Student: The target is a type II toxin-antitoxin system PemK/MazF family toxin from Coriobacteriia: MKIVSISQDFFDLVDGDRELMLKHNRPCIVVVRLRFRAKRRDFAVPLRSNIAPNVPKDQYFALPPRPTTRPGCRHGIHYIKMFPIAKSYQRRFRTEGSAYYETLQRIIDGNTKRIVSECQSYLDRYEREGRPRFAVDIDRIVGLLEGEK

The starting minibinder is: MSKEELIREIKEEMEELKNWMKIAKEVLKELEGAGEANSDEYKMMKKVLKVLEKWYKENEKELKELQQ

Co-folded model of the target and the binder:
Amino acid sequence: MKIVSISQDFFDLVDGDRELMLKHNRPCIVVVRLRFRAKRRDFAVPLRSNIAPNVPKDQYFALPPRPTTRPGCRHGIHYIKMFPIAKSYQRRFRTEGSAYYETLQRIIDGNTKRIVSECQSYLDRYEREGRPRFAVDIDRIVGLLEGEK
Amino acid sequence: MSKEELIREIKEEMEELKNWMKIAKEVLKELEGAGEANSDEYKMMKKVLKVLEKWYKENEKELKELQQ
Repeated sequence: MKIVSISQDFFDLVDGDRELMLKHNRPCIVVVRLRFRAKRRDFAVPLRSNIAPNVPKDQYFALPPRPTTRPGCRHGIHYIKMFPIAKSYQRRFRTEGSAYYETLQRIIDGNTKRIVSECQSYLDRYEREGRPRFAVDIDRIVGLLEGEK
Repeated sequence: MSKEELIREIKEEMEELKNWMKIAKEVLKELEGAGEANSDEYKMMKKVLKVLEKWYKENEKELKELQQ
């Protein structure tokens, strides 16, 4: 499971979702071939360094804190901020020489099945119950991506 | 939330912290073996490991208080 950044071209295309984390240098993991509304799609799931302490623990996969993680906050892969992504918008996130990102990569690789399962469970709930509060509007982004073709 | 549910959550967090510390220590050991024990990357990972150890101790203390 690789860590990427998302190109500015993607954010220019899908602009208009307040919950979409717009920084193109933000690290994301890519989860391939998740099922959403009867189709298989790749999703980007952002890493957030300062998830507030009151965010439910089932909304993210916890990671070790960064040095900049504020007291009481958590670093994690934030599921409800995920969005569909085409490979053309994915950019290499350079982790060479970073002991911290090497540690994160090993943790993620050791938990791939769990992360995929939890991402899929989130999408199933999104379909069943609708977009939760503070979640990215996945249906809107799917429509924009399909309309571009 | 029941006392039993809280104890279970603390134990789960402690197990997660143990795994993170194990991996961080493996990365630190590899840097030592590469002669990089004075590098900025080594120093940063030592700081992260200290935070994880602190969190583990805090959970351990909370667990003991709940089980008394």

All structures and binding outcomes here rest on computed predictions rather than measurements.

The first candidate is E12→D, at a residue in the binder's first helix that has no lasting contact with the target. What happens?

Tutor: Predicted binding is about the same, so the starting design remains the baseline. D12 makes no lasting contact either, and shortening a side chain away from the interface probably matters little.

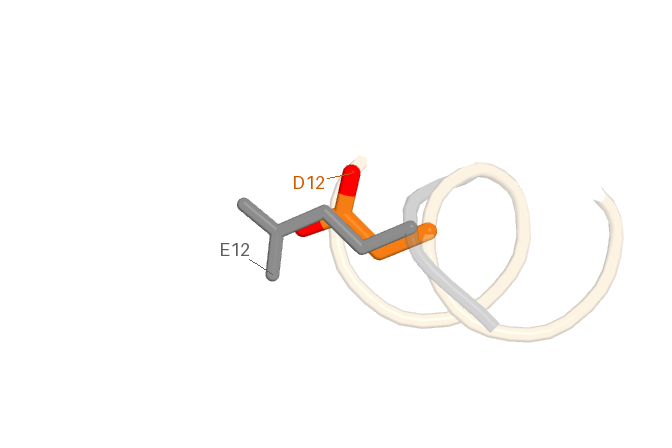
E12→D, with no target residue near enough to draw; close-ups show old side chains in gray, new ones in orange and target residues in blue. The close-ups each come from a single predicted structure, whose polar contacts are dashed; some don't hold up in repeat predictions, and the text doesn't count them.

Student: What about E16→I? That glutamate, in the same helix, only grazes the target's A62 and R114.

Tutor: The score hardly moves, and the baseline stays. I16 has no persistent contact with the target, which suggests that the glutamate's charge and light contacts contribute little.

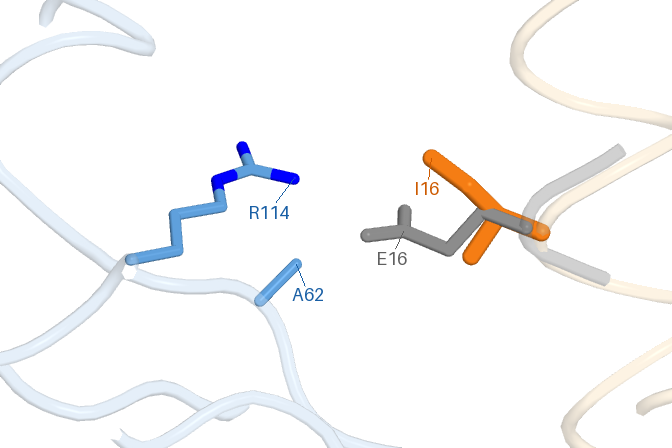
E16→I near the target's A62 and R114.

Student: Next is A24→E, where the first helix brushes the target's T103.

Tutor: It is predicted to diminish binding sharply and is dropped. The binder can no longer be placed reliably on the target. A plausible reading is that the space beside T103 suits a methyl group but cannot accommodate a longer, charged side chain.

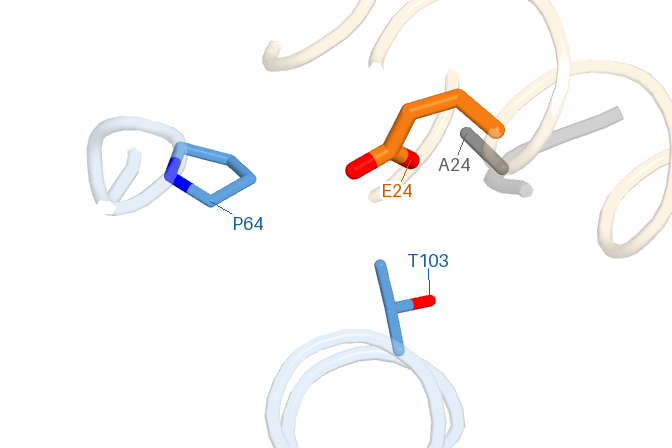
A24→E with the target's P64 and T103.

Student: And V27→F? The valine rests against the target's A99 and R106.

Tutor: This candidate is far inferior by the score, with no trustworthy arrangement of the complex. Both side chains are hydrophobic, so I suspect size and shape: a phenyl ring may hold the binder's helix away from the target's. We keep V27.

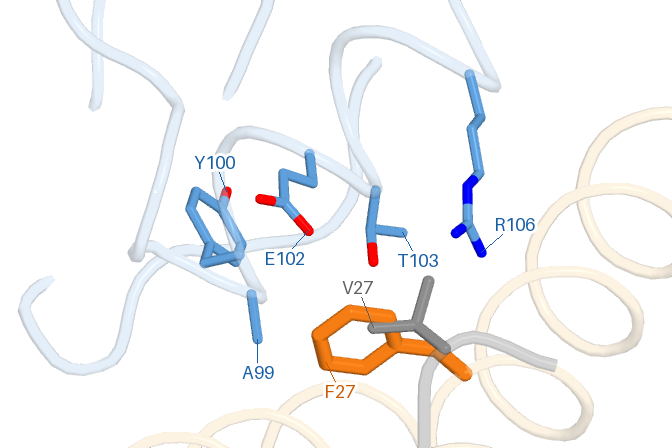
V27→F beside the target's A99, E102, T103 and R106.

Student: Back at the binder's E16, with its faint contacts to the target's A62 and R114, what does E16→H do?

Tutor: The modelled interface deteriorates badly, so it is set aside. H16 just skims R114. Since isoleucine is tolerated, losing the charge is unlikely to be the cause, and the contacts do not explain so large a drop.

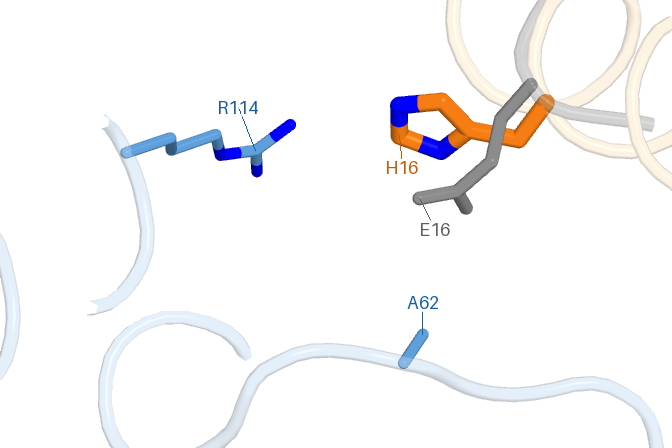
E16→H near the target's A62 and R114.

Student: The binder's E30, in the first helix, forms a salt bridge with the target's R106. How does E30→Q fare?

Tutor: It is expected to hurt, and E30 stays. Q30 has no stable contact. The binder's I23 also loses the target's T103 and R106, and its W20 loses I107, while in the second helix K47 gains the target's P67 and W55 gains T69. Glutamine is similar in size but neutral, so the charge pair probably helps seat the first helix.

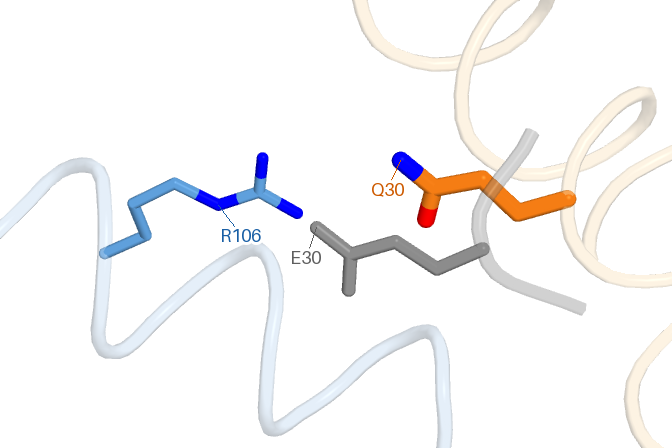
E30→Q with the target's R106.

Student: Now I23→Y/A24→L/E26→D, all in the first helix. I23 lies against the target's T103, R106 and I107, while A24 grazes T103 and E26 grazes R106.

Tutor: Together they are predicted to weaken binding severely, leaving the binder's placement uncertain, and none is kept. Larger side chains at 23 and 24 could crowd the target's helix, but the blame cannot be assigned to any one substitution.

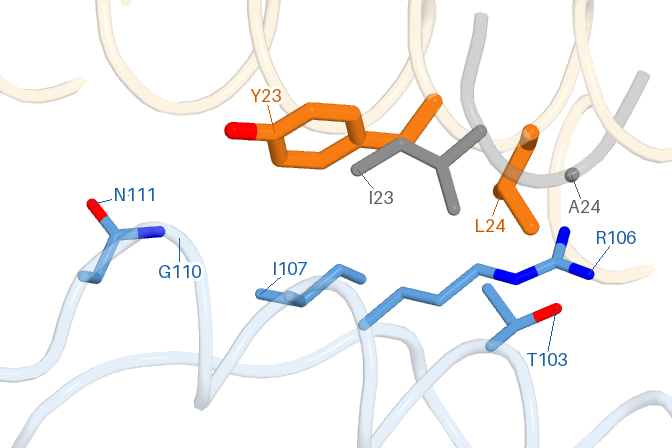
I23→Y and A24→L facing the target's T103, R106, I107 and N111.

Student: What of E13→R/E30→G/L52→P? E13 and E30 form salt bridges with the target's K57 and R106, respectively, and L52, in the second helix, contacts its P65.

Tutor: By the score this is much inferior, and no dependable complex emerges. It removes the acidic partners of those salt bridges and puts glycine and proline, both poor helix formers, into helices. Any of that could contribute, and the baseline is unchanged.

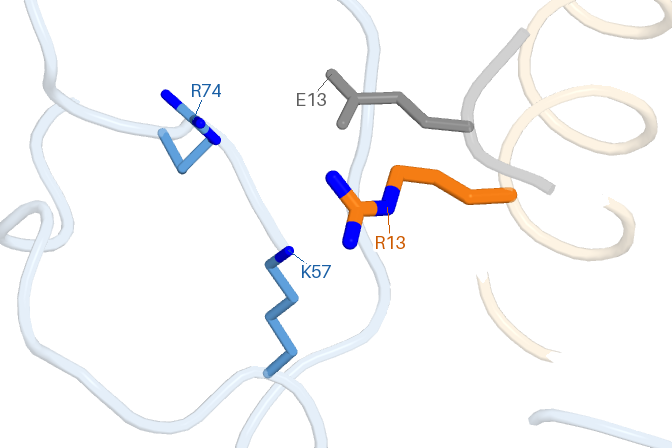
E13→R with the target's K57 and R74.

Student: Next comes L52→I alone, replacing the leucine that sits against the target's P65.

Tutor: The modelled interface improves, and this becomes the baseline. I52 contacts the neighboring P64. Isoleucine is similarly hydrophobic but branches closer to the backbone, which may fit this proline-rich target loop more snugly.

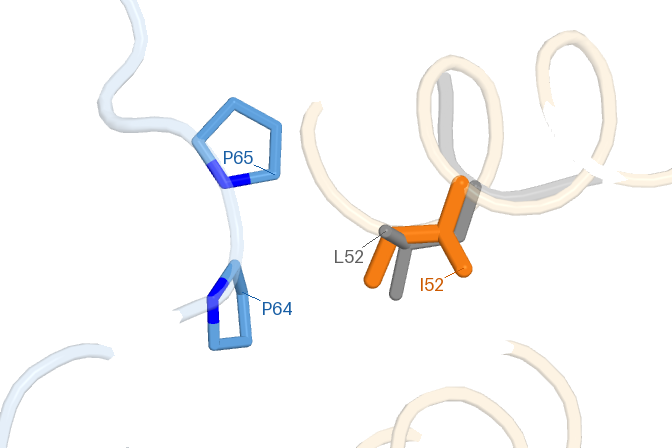
L52→I beside the target's P64 and P65.

Student: How about A24→E/E26→P/E41→R? A24 and E26 lightly touch the target's T103 and R106. E41, in the second helix, lies against its G97 and S98 and hydrogen bonds to the backbone of A99.

Tutor: A steep loss of binding is predicted, with no reliable placement, so all are discarded. A24→E is very damaging alone and could suffice. The mid-helix proline and the charge reversal may add to it, but this candidate cannot show that.

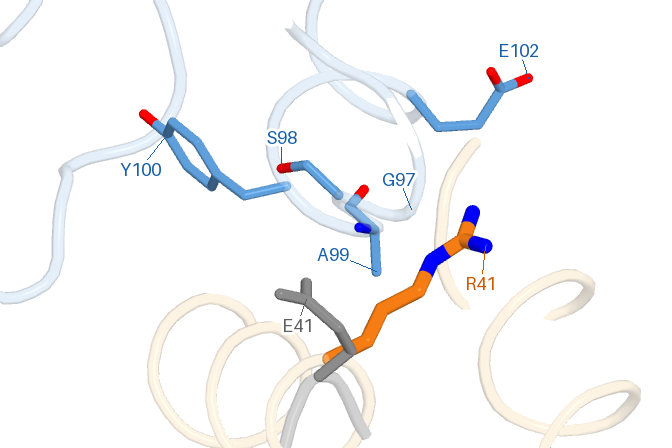
E41→R, with the variant laid onto the baseline's pose, near the target's G97, S98, A99 and Y100.

Student: Then E41→D by itself, at that same contact with the target's G97, S98 and A99 backbone?

Tutor: Predicted binding holds level, and the baseline keeps E41. D41 touches S98 and A99 and preserves the backbone hydrogen bond. A99 begins a target helix, where exposed backbone NH groups generally welcome a carboxylate, and either side-chain length seems to reach.

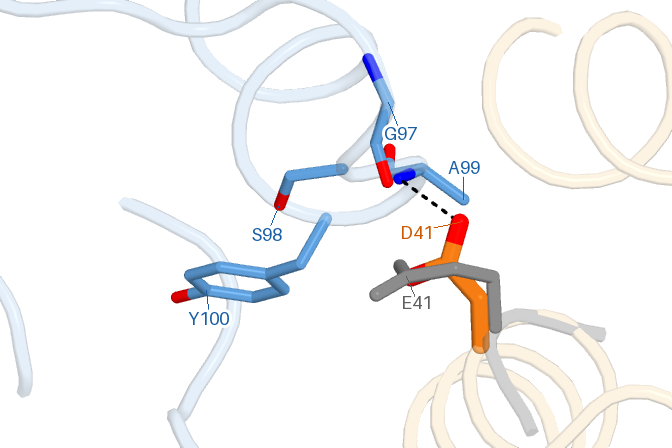
E41→D with the target's G97, S98, A99 and Y100.

Student: The binder's M44, in the second helix, leans on the target's P67 and Y100. What does M44→E do?

Tutor: It is expected neither to help nor to hurt, so M44 stays. E44 retains P67 but loses Y100. The position may be exposed enough for glutamate's carbon chain to touch the proline while its charge stays in water.

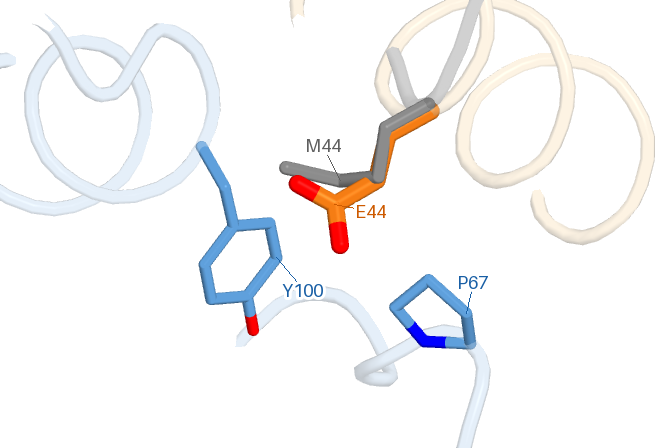
M44→E beside the target's P67 and Y100.

Student: Consider V27→A/M45→F/I52→V. V27 meets the target's A99 and R106, M45 in the second helix meets its A99, Y100 and T103, and I52 meets its P64.

Tutor: This combination is predicted to diminish binding greatly and is not retained. The complex has no convincing arrangement. Everything remains hydrophobic, so shape is the likely issue, perhaps gaps at 27 and 52 or crowding at 45, though these cannot be separated.

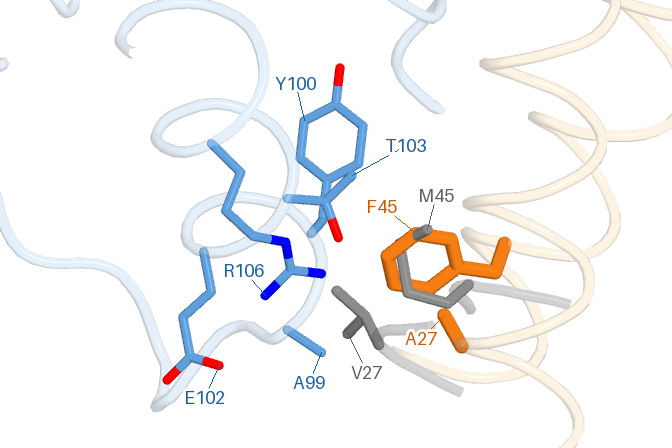
M45→F and V27→A around the target's A99, Y100, T103 and R106.

Student: And W20→D? This first-helix tryptophan spans the target's A62, L63, P64 and I107.

Tutor: The modelled interface deteriorates markedly, so W20 stays. D20 still reaches P64 and I107 but loses A62 and L63. Elsewhere, the binder's V48 loses the target's P67, and V27 gains T103. A small, charged group is presumably a poor replacement for a broad ring covering a nonpolar patch.

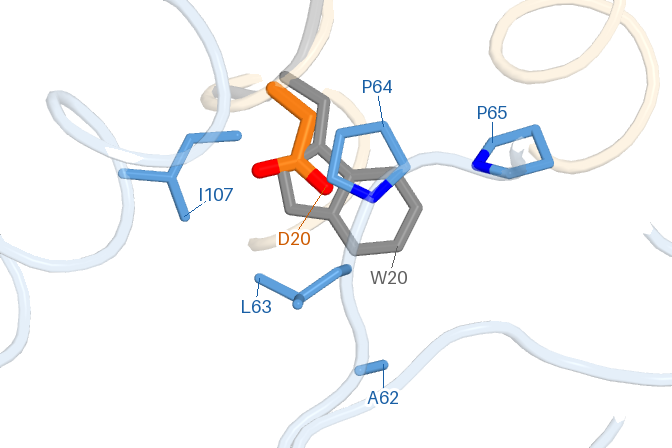
W20→D with the target's A62, L63, P64 and I107.

Student: What does E41→K do, given the glutamate's contacts with the target's G97 and S98 and its hydrogen bond to A99?

Tutor: It is predicted to weaken binding and is left behind. K41 only brushes G97 and A99, and the hydrogen bond is gone. Lysine cannot accept a hydrogen bond from a backbone NH, which may explain why aspartate serves here and lysine does not.

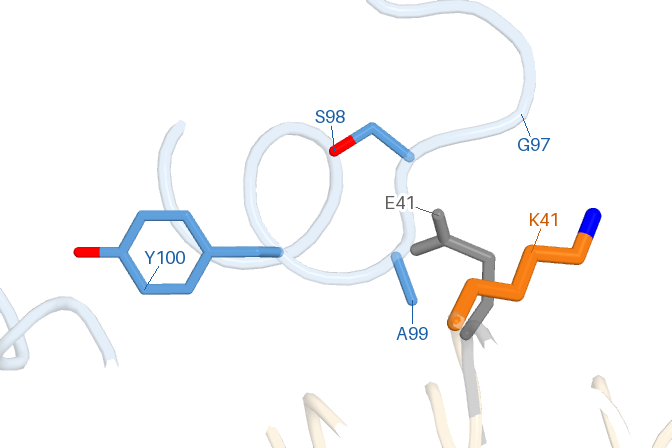
E41→K near the target's G97, S98, A99 and Y100.

Student: Next is E16→I/M45→L/V51→M. E16 grazes the target's A62 and R114, M45 contacts its A99, Y100 and T103, and V51, in the second helix, contacts its P65.

Tutor: This set is predicted to strengthen binding, and it joins I52 in the new baseline. I16 has no lasting contact and L45 keeps only A99, but M51 stretches along P65, R66 and P67. The binder's V27 gains the target's E102 and its K47 gains P67, while E13 loses the salt bridge to K57.

Student: Does methionine get the credit?

Tutor: Its longer reach along the loop is a plausible contribution, but nothing isolates it. We know only that E16→I alone makes little difference to the prediction.

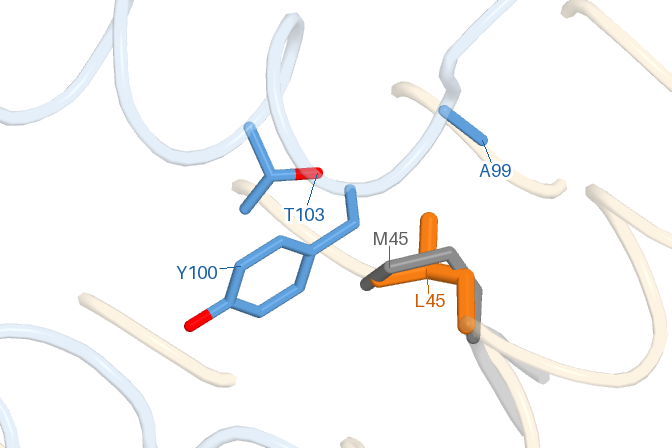
M45→L beside the target's A99, Y100 and T103.

Student: What about E26→D/E41→D/W55→F? E26 skims the target's R106, E41 holds its G97, S98 and A99 backbone, and W55, in the second helix, lies against its P65 and R74.

Tutor: The candidate is level with the baseline by the score and is not adopted. D26 still skims R106, and D41 touches G97, S98 and A99 with the hydrogen bond intact. F55 keeps P65 but loses R74, while the binder's L45 gains the target's Y100 and I52 regains P64. These conservative substitutions seem to preserve what matters, though small effects could cancel.

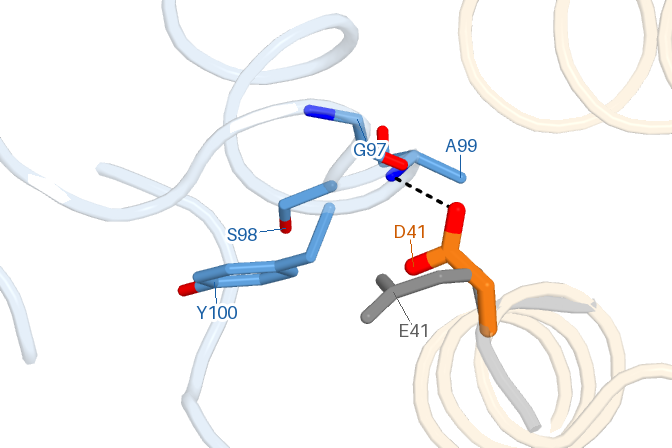
E41→D with the target's G97, S98, A99 and Y100.

Student: How does W20→L/L45→Y/I52→R fare? W20 covers the target's A62, L63, P64 and I107, L45 touches its A99, and I52 in this baseline touches its P65.

Tutor: It is expected to hurt considerably, and no credible placement is found, so the baseline stands. Shrinking position 20, enlarging 45 and charging 52 could each disrupt nonpolar packing, but their shares are unknown.

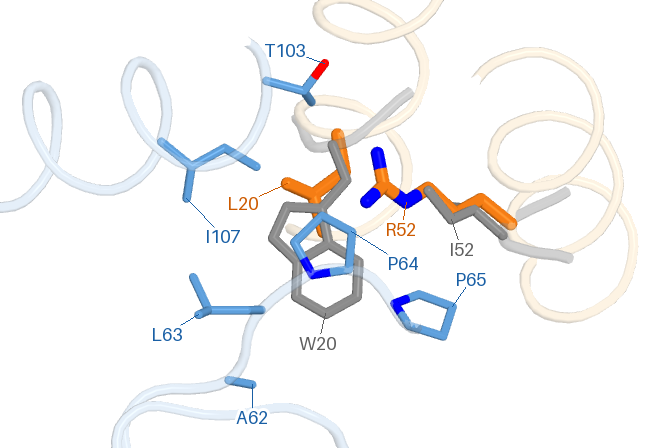
W20→L and I52→R, with the variant laid onto the baseline's pose, near the target's A62, P64, P65 and I107.

Student: And K18→R/A37→E/M51→L? K18, in the first helix, and A37, in the binder's loop, make no sustained target contact. M51 runs along the target's P65, R66 and P67.

Tutor: Predicted binding is essentially unchanged, so the baseline is kept. R18 and E37 also lack lasting contacts. L51 touches only P65, and the binder's K47 loses the target's P67. That cautions against treating methionine's extra reach as essential.

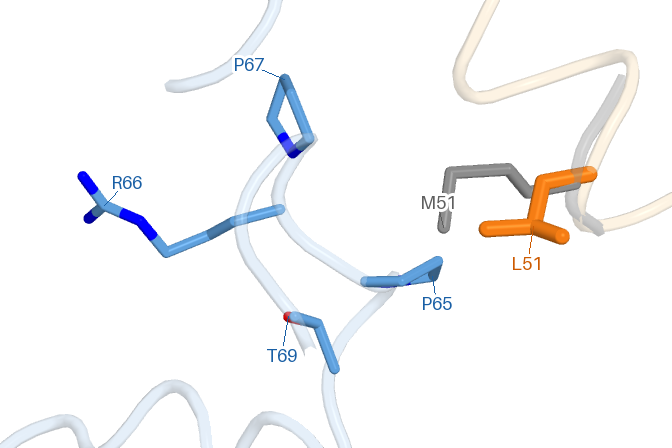
M51→L beside the target's P65, R66, P67 and T69.

Student: Which design comes out best overall?

Tutor: The one carrying E16→I/M45→L/V51→M/L52→I. It is superior to the start by the score, and its interface is predicted with confidence. Its sequence is: MSKEELIREIKEEMEILKNWMKIAKEVLKELEGAGEANSDEYKMLKKVLKMIEKWYKENEKELKELQQ

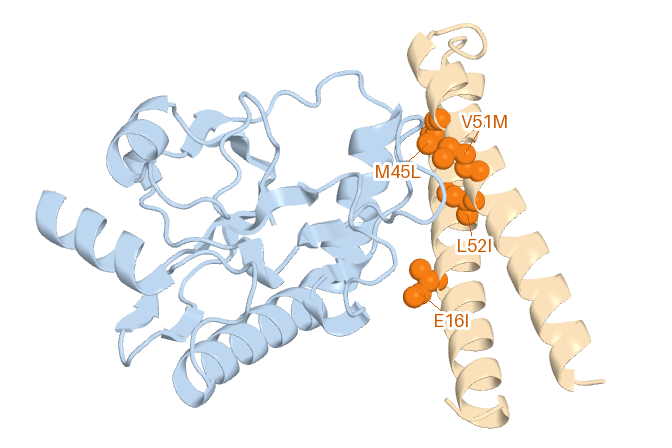
The whole final complex, with the target in pale blue, the binder in pale orange and side chains that differ from the start as orange spheres.

Student: So what does this target want from a binder?

Tutor: The predictions favor closely fitted hydrophobic side chains flanked by acidic ones. On the binder's first helix, that means a broad ring, W20, over the target's A62, L63, P64 and I107, with I23, a small A24 and a compact V27 along the target's helix.

On the second helix, they favor aliphatic residues: L45 by the target's A99, V48 by its P67 and Y100, and methionine or leucine at 51 with isoleucine at 52 against its proline-rich loop. Position 44 is more forgiving, and either tryptophan or phenylalanine seems acceptable at 55.

They also favor E30 paired with the target's R106, and glutamate or aspartate at 41 for the A99 backbone. The binder's E13 pairs with the target's R74 in the final model, but its importance is not tested alone.

The substitutions they disfavor individually are histidine at 16, aspartate at 20, glutamate at 24, phenylalanine at 27, glutamine at 30 and lysine at 41. Prolines within the helices and aromatic rings at 45 also look risky, though that evidence comes only from combinations.